# Design review: a nanobody against a YCII-related domain-containing protein

The target is a YCII-related domain-containing protein from Pseudomonadota.

Target sequence: MSDSSTTKELLAGMLNKPLFVVMRTPRDLTRVPELLDAHLKWAILAQQRGELFASGPFVSDQTLPGELGGMSILRAVDHAEAQRIVQSDPFIAHGVYDVVVRKWLLMEGGLTLHVSFSNQRFSLL

Starting nanobody, numbered sequentially along the chain: QLQLVESGGGLVQAGGSMRLSCAASRNIDSYIMGWHRQAPGKQRELVAKILVDMTIYADSVKGRFTISRDNTKNTVYLQMNSLKVEDTAVYYCAAHEGSRGKTYWGQGTQVTVSS

In silico complex, binder last:
Amino acid sequence: MSDSSTTKELLAGMLNKPLFVVMRTPRDLTRVPELLDAHLKWAILAQQRGELFASGPFVSDQTLPGELGGMSILRAVDHAEAQRIVQSDPFIAHGVYDVVVRKWLLMEGGLTLHVSFSNQRFSLL
Amino acid sequence: QLQLVESGGGLVQAGGSMRLSCAASRNIDSYIMGWHRQAPGKQRELVAKILVDMTIYADSVKGRFTISRDNTKNTVYLQMNSLKVEDTAVYYCAAHEGSRGKTYWGQGTQVTVSS
Repeated sequence: MSDSSTTKELLAGMLNKPLFVVMRTPRDLTRVPELLDAHLKWAILAQQRGELFASGPFVSDQTLPGELGGMSILRAVDHAEAQRIVQSDPFIAHGVYDVVVRKWLLMEGGLTLHVSFSNQRFSLL
Repeated sequence: QLQLVESGGGLVQAGGSMRLSCAASRNIDSYIMGWHRQAPGKQRELVAKILVDMTIYADSVKGRFTISRDNTKNTVYLQMNSLKVEDTAVYYCAAHEGSRGKTYWGQGTQVTVSS
């Protein structure tokens, strides 16, 4: 087995940020309308606390809102903290979705931020 | 076993209206209920789905068709307005238990829209 210096250099230069991916799979969607507001408020608070890196539902033209579940990406120090954060989500606490939590190494990708001073607008590209 | 029986199909002139019914053999509160249709020589396609008060419609019927349910009668309805010749198909009622569950199908009811 050879590990070329190019491969090592490429991997060493990547972001290599550990995060936690939460995969939500449907369990009882009948409670979505009742719990949606509480879930969104939980998500906003988690984002404000720095715990939520990204989140959203899977969608398609053929499925009801939430029918495919969703995914969240958490900032946590370890798996136990990630589990604790996700278990406080009203959707999880009340059995709307089951979850699987996996540690994930964010290595490559990017964001482009567009800022306009003339109207104080920001957008992601 | 969940059994589904469609009714209300038939012949209707373009521009007309028709309501399909799907009677379930037991409680349907927790099922995603839906209507699909199959025109001659085509694949079966989704028309509409409903769970509780959440609904989705195929683009081809949006604004013309309305899915609804009456859980006290274990029945799902499809109100079809402004019917077009291309709506001609066998319409099937379906029920399934979320994304991983078994799907139950009715026998179908023919809808024929004449010009």

None of these binders has been made or tested, and all structures and binding effects are predictions.

## CDR1, CDR2 and the two target loops

The expected effect of I32→R + K49→H + I56→N is weaker binding than with the parent, the best design so far and here the starting nanobody. In the parent, binder K49 forms a salt bridge with target E67 and a hydrogen bond to the backbone of target Q62, while binder I32 and I56 lie against target L64. The mutant has no reliable pose, but histidine is short and mostly uncharged, so it probably replaces lysine poorly.

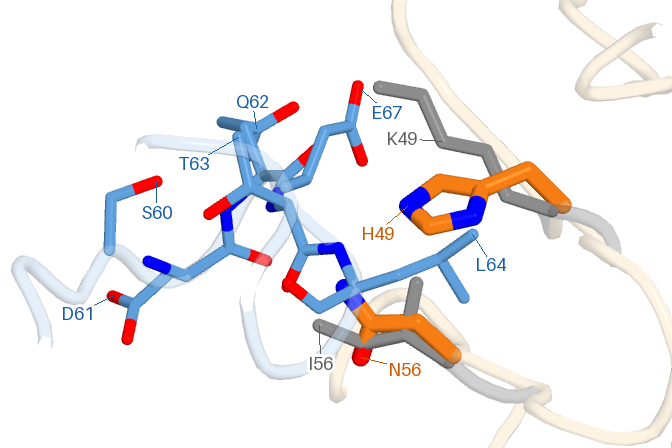
I56→N and K49→H on the parent's pose near target Q62, L64 and E67, with old side chains gray, new ones orange and target residues blue. Throughout, dashed lines are the polar contacts of just the one model drawn; only those that persist from model to model count as bonds in the text.

V52→H + D53→M + H96→Q: predicted binding deteriorates against the parent. Binder V52 originally rests on target T30, whereas D53 and H96 only graze target P33 and E67, respectively. Crowding by the histidine at 52 is one possible cause, though the mutant cannot be placed with confidence.

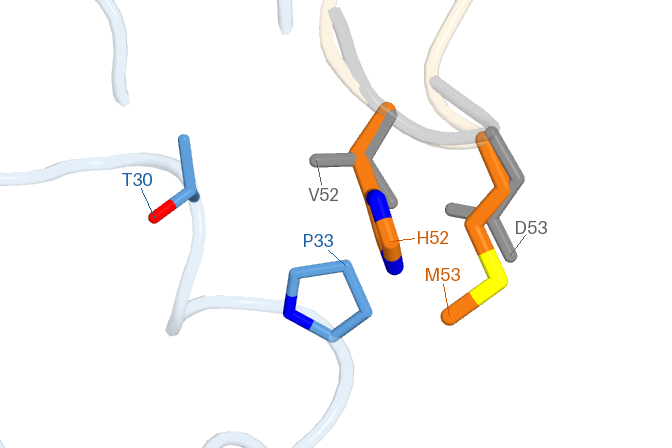
V52→H and D53→M on the parent's pose, beside target T30 and P33.

The I32→K + L51→V + M54→V mutant's engagement with the target likely fades. In the parent, I32 meets target L64 and E67, L51 spans target L29 and L64, and M54 covers target V32 and P33. No dependable pose emerges, but adding a charge and shortening two side chains plausibly thins this hydrophobic patch.

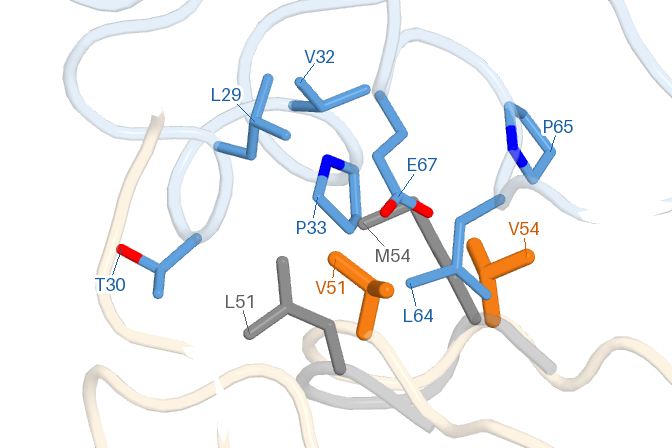
M54→V and L51→V on the parent's pose, with target L29, V32, P33 and L64.

The complex with the binder bearing S30→G + I32→Y + S99→G is predicted to be about as tight as the parent's, so the parent stays. Binder Y32 keeps the contacts with target L64 and E67 and adds target L29, while both glycines touch the target only lightly. An aromatic ring appears to fit here, without a net gain in this combination.

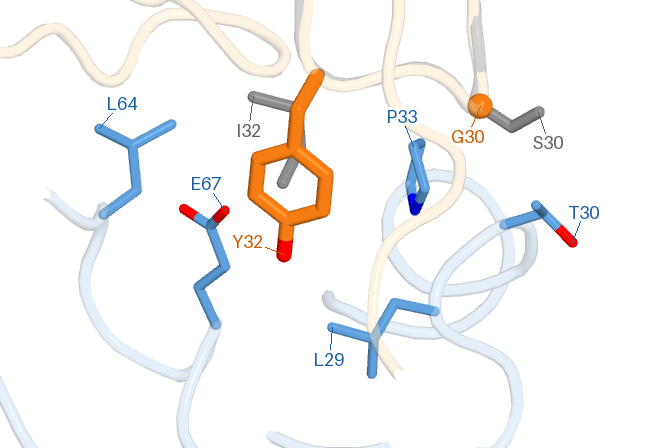
I32→Y and S30→G near target L29, T30, L64 and E67, with the parent laid onto the new pose.

I32→V + V52→E + T55→M is expected to weaken binding. The mutant's pose is uncertain, so the explanation rests on the parent. Valine at binder position 32 has less reach toward target L64 and E67, and glutamate at 52 puts a charge where valine lies against target T30. Binder T55 has little contact to lose.

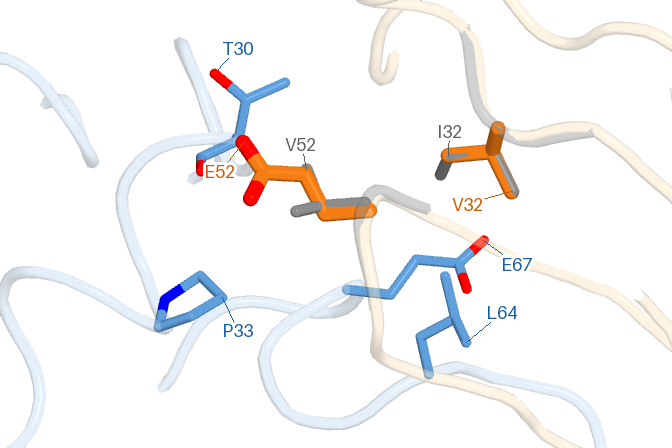
I32→V and V52→E on the parent's pose, with target T30, P33, L64 and E67.

With V52→A + D53→T + I56→Y, modelled binding holds steady, and the parent is kept. Binder A52 meets target P33 in place of T30, and T53 brushes target L36. Binder Y56 trades packing on target T63 and L64 for contacts with D61 and Q62, including hydrogen bonds to D61 and the Q62 backbone. Such bonds compete with water, which may explain why the rearrangement brings no advantage.

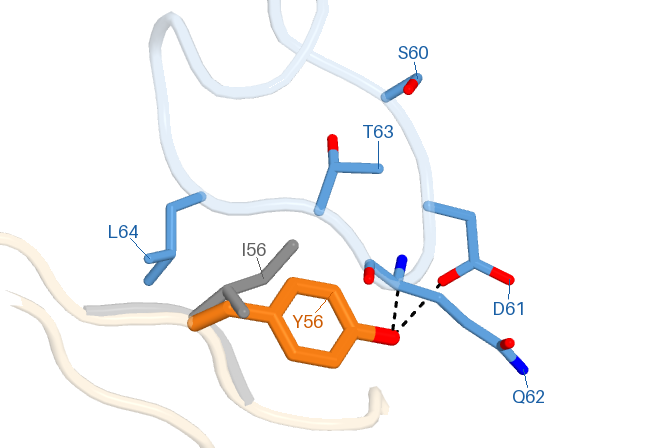
I56→Y beside target S60 through L64, with the parent laid onto the new pose.

Engagement likely weakens in the I32→E + K49→R + I56→L mutant, for which no convincing pose is found. Glutamate at binder position 32 would face target E67, a like charge. Arginine preserves the charge of binder K49, but may not reproduce the geometry that reaches both target E67 and the Q62 backbone.

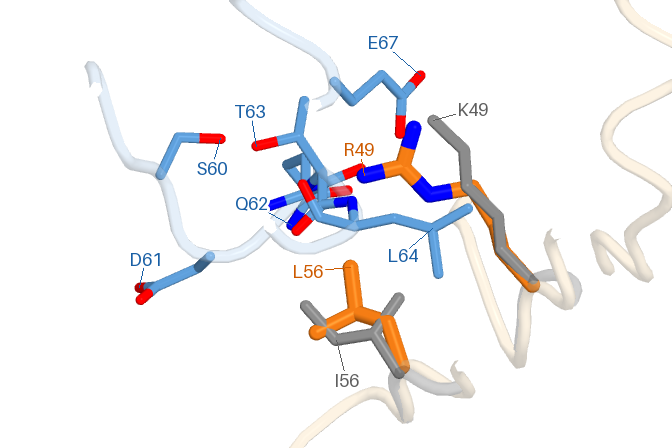
I56→L and K49→R on the parent's pose, near target Q62, T63, L64 and E67.

The binder bearing V52→N + D53→L + M54→L is expected to form a looser complex than the parent does. Its new contacts cannot be read reliably. Asparagine brings a polar group to the valine's place on target T30, and branched leucine may follow target V32 and P33 less well than flexible methionine.

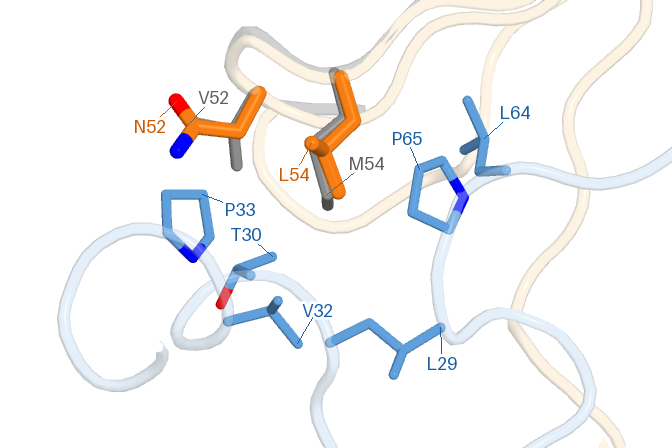
M54→L and V52→N on the parent's pose, with target T30, V32 and P33.

## The interface rim and the CDR2 flank

The predicted effect of I50→Y + D53→L + S99→A is weaker binding. The three original residues barely reach the target and the mutant lacks a trustworthy pose, so the contacts do not explain the loss.

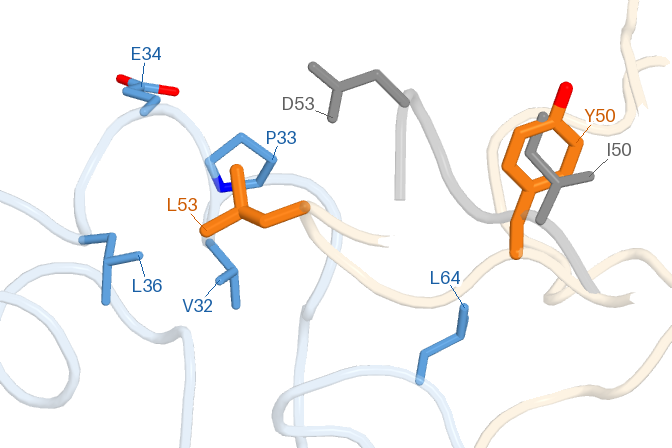
D53→L and I50→Y on the parent's pose, near target P33, L36 and L64.

S30→N + T55→I + I56→L: computed binding stays level with the parent, which is retained. Binder positions 30 and 55 remain marginal contacts. Leucine at 56 lies against target Q62 and T63, where isoleucine meets T63 and L64, in what looks like an even exchange.

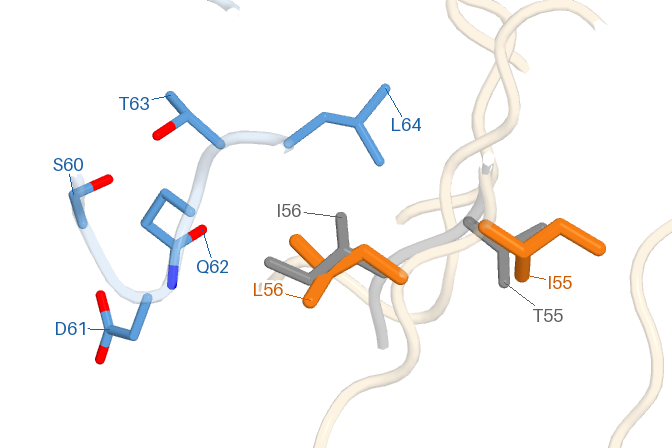
I56→L and T55→I beside target S60 through L64.

The D29→A + S30→V + L51→Y mutant likely holds the target less firmly. Binder D29 and S30 only skim target T30, but L51 sits against target L29 and L64. Tyrosine may be too bulky for that space, although there is no firm pose to confirm it.

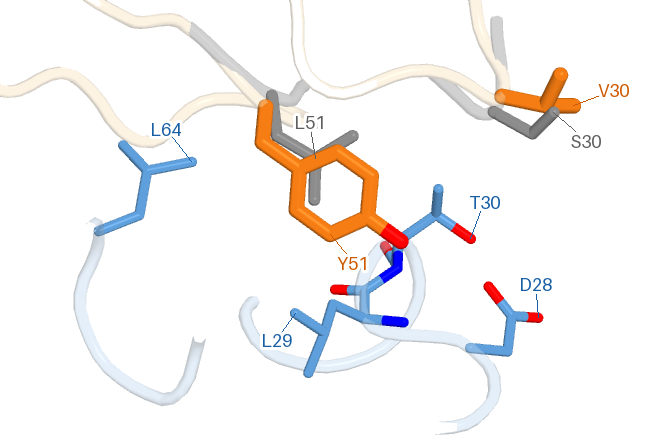
L51→Y and S30→V on the parent's pose, with target L29, T30 and L64.

With D29→R + T55→I + I56→L, the complex is predicted to be tighter, and this mutant becomes the parent. Binder L56 again meets target Q62 and T63, and I55 stays peripheral. The same pair gives no gain alongside S30→N, which points toward the charge reversal at binder position 29. Yet R29 merely grazes target T30, as aspartate does, so direct contacts offer no mechanism.

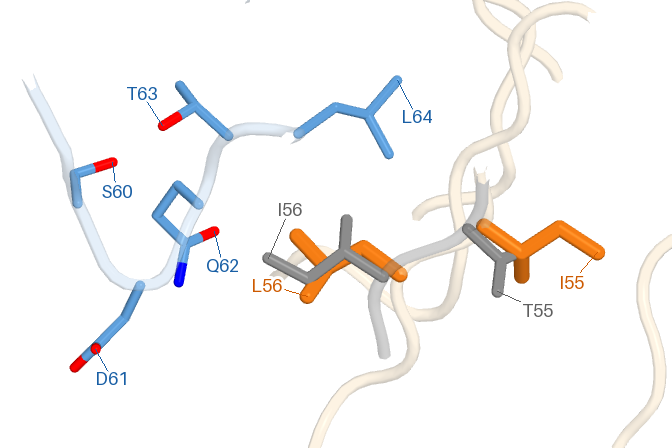
I56→L and T55→I with the target stretch that includes Q62, T63 and L64.

I55→T + L56→I + R100→E leaves modelled binding neither stronger nor weaker, and the parent stands. Binder I56 lies along target D61 through L64, I32 regains target L64, and E100 loses the arginine's faint contact with target T25. Since positions 55 and 56 revert without evident cost, the result fits a contribution from binder R29, though R100→E clouds the comparison.

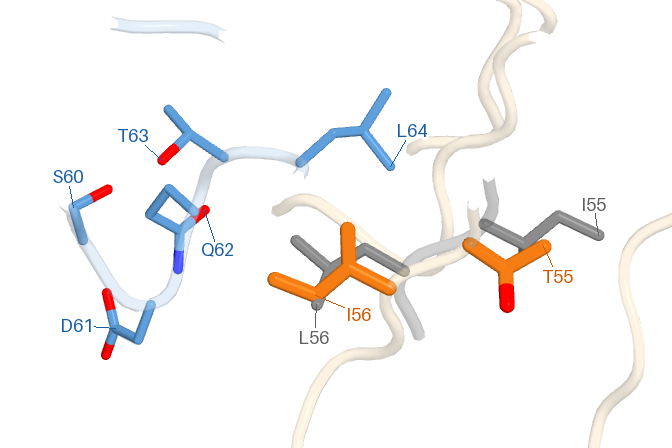
L56→I and I55→T beside target S60 through L64.

## The central contacts and CDR3

I32→V + L51→M + I55→V: predicted binding deteriorates sharply. In this parent, binder I32 rests against target E67 and L51 against target L29, while I55 hardly touches. All three replacements are hydrophobic, yet the mutant has no credible pose, suggesting that side-chain shape matters here as well.

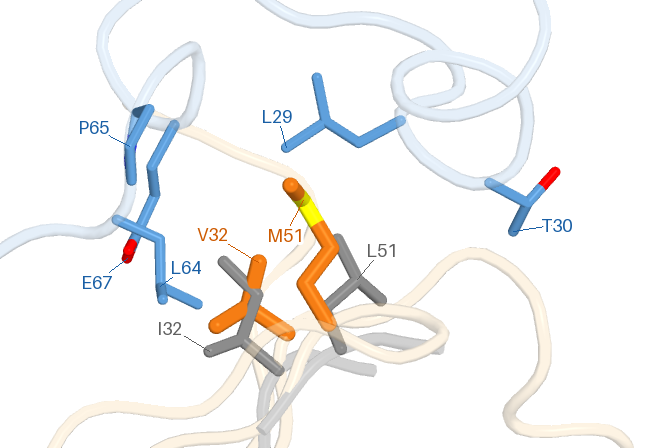
L51→M and I32→V near target L29, L64 and E67.

The V52→G + G98→V + T103→I mutant's engagement likely intensifies, making it the new parent. Binder V98 settles against target P26 and L29, where glycine has no stable contact, and I32 picks up target L64. G52 gives up the valine's contacts with target T30 and P33, and position 103 has no steady contact either way. The added CDR3 packing is the most plausible source of the gain, though it is not isolated.

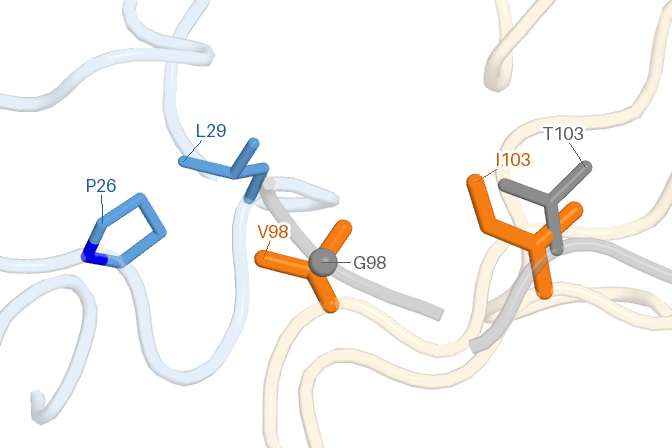
G98→V and T103→I, shown with target P26 and L29.

The complex carrying K49→W + M54→Q + H96→Y is expected to be far looser than the parent's, and its geometry is unresolved. Tryptophan cannot keep the salt bridge from binder K49 to target E67. Glutamine also adds polarity where this parent's M54 lies against target L64 and P65, so either mutation could contribute.

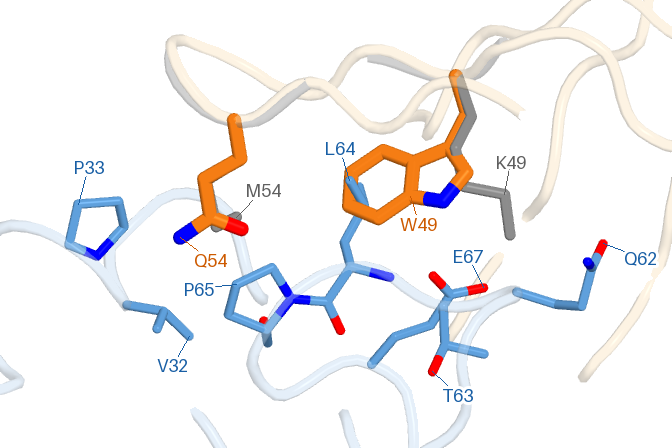
K49→W and M54→Q on the parent's pose, with target Q62, L64, P65 and E67.

G52→V + D53→T + H96→K is predicted to strengthen binding over the parent, and all three mutations are kept. Binder K96 forms a salt bridge with target E67, which histidine only brushes. The restored V52 meets target T30, T53 lightly touches target P33, and M54 gains target V32. Both the added charge pair and the recovered packing may help.

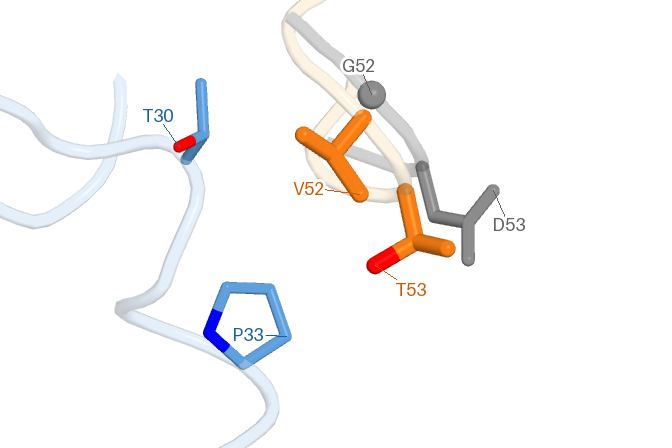
G52→V and D53→T beside target T30 and P33.

## The whole interface

This last mutant ranks best overall, with a confidently modelled interface and predicted binding far better than the start's. It carries D29→R + D53→T + T55→I + I56→L + H96→K + G98→V + T103→I.

Final sequence: QLQLVESGGGLVQAGGSMRLSCAASRNIRSYIMGWHRQAPGKQRELVAKILVTMILYADSVKGRFTISRDNTKNTVYLQMNSLKVEDTAVYYCAAKEVSRGKIYWGQGTQVTVSS

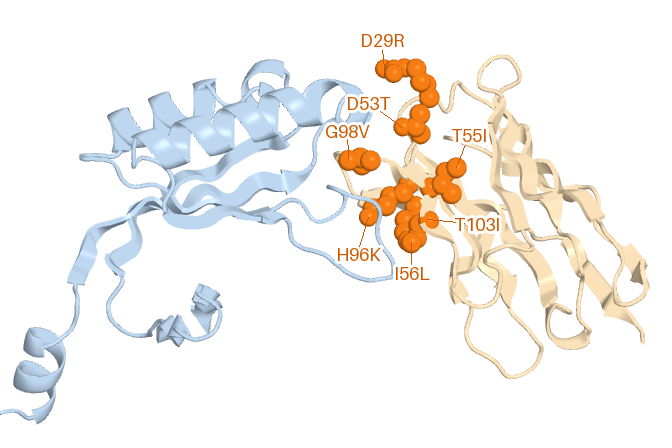
The final complex, with the target pale blue, the binder pale orange and side chains that differ from the start as orange spheres.

The predictions favor a binder that offers positive charge to target E67 and fitted hydrophobic side chains to target L29 and L64. Lysines at binder positions 49 and 96 supply the charge, with K49 also holding the target's Q62 backbone. Binder I32 covers target L64, L51 covers target L29, and V98 extends that patch to target P26, with neighboring S99 against target R27. Binder V52 and M54 lie over target T30, V32, P33 and P65, while binder L56 and framework L46 meet target Q62.

The predictions also favor keeping binder K49, L51 and M54, since every mutant that replaces one fares worse. Charged residues or valine at binder position 32, and histidine, glutamate or asparagine at 52, likewise appear only in mutants predicted to bind more weakly. There seems to be room for tyrosine at 32, smaller residues at 52, and isoleucine, leucine or tyrosine at 56, and arginine at 29 looks worth retaining. Every mutant combines several mutations, so each of these preferences is an inference from combinations.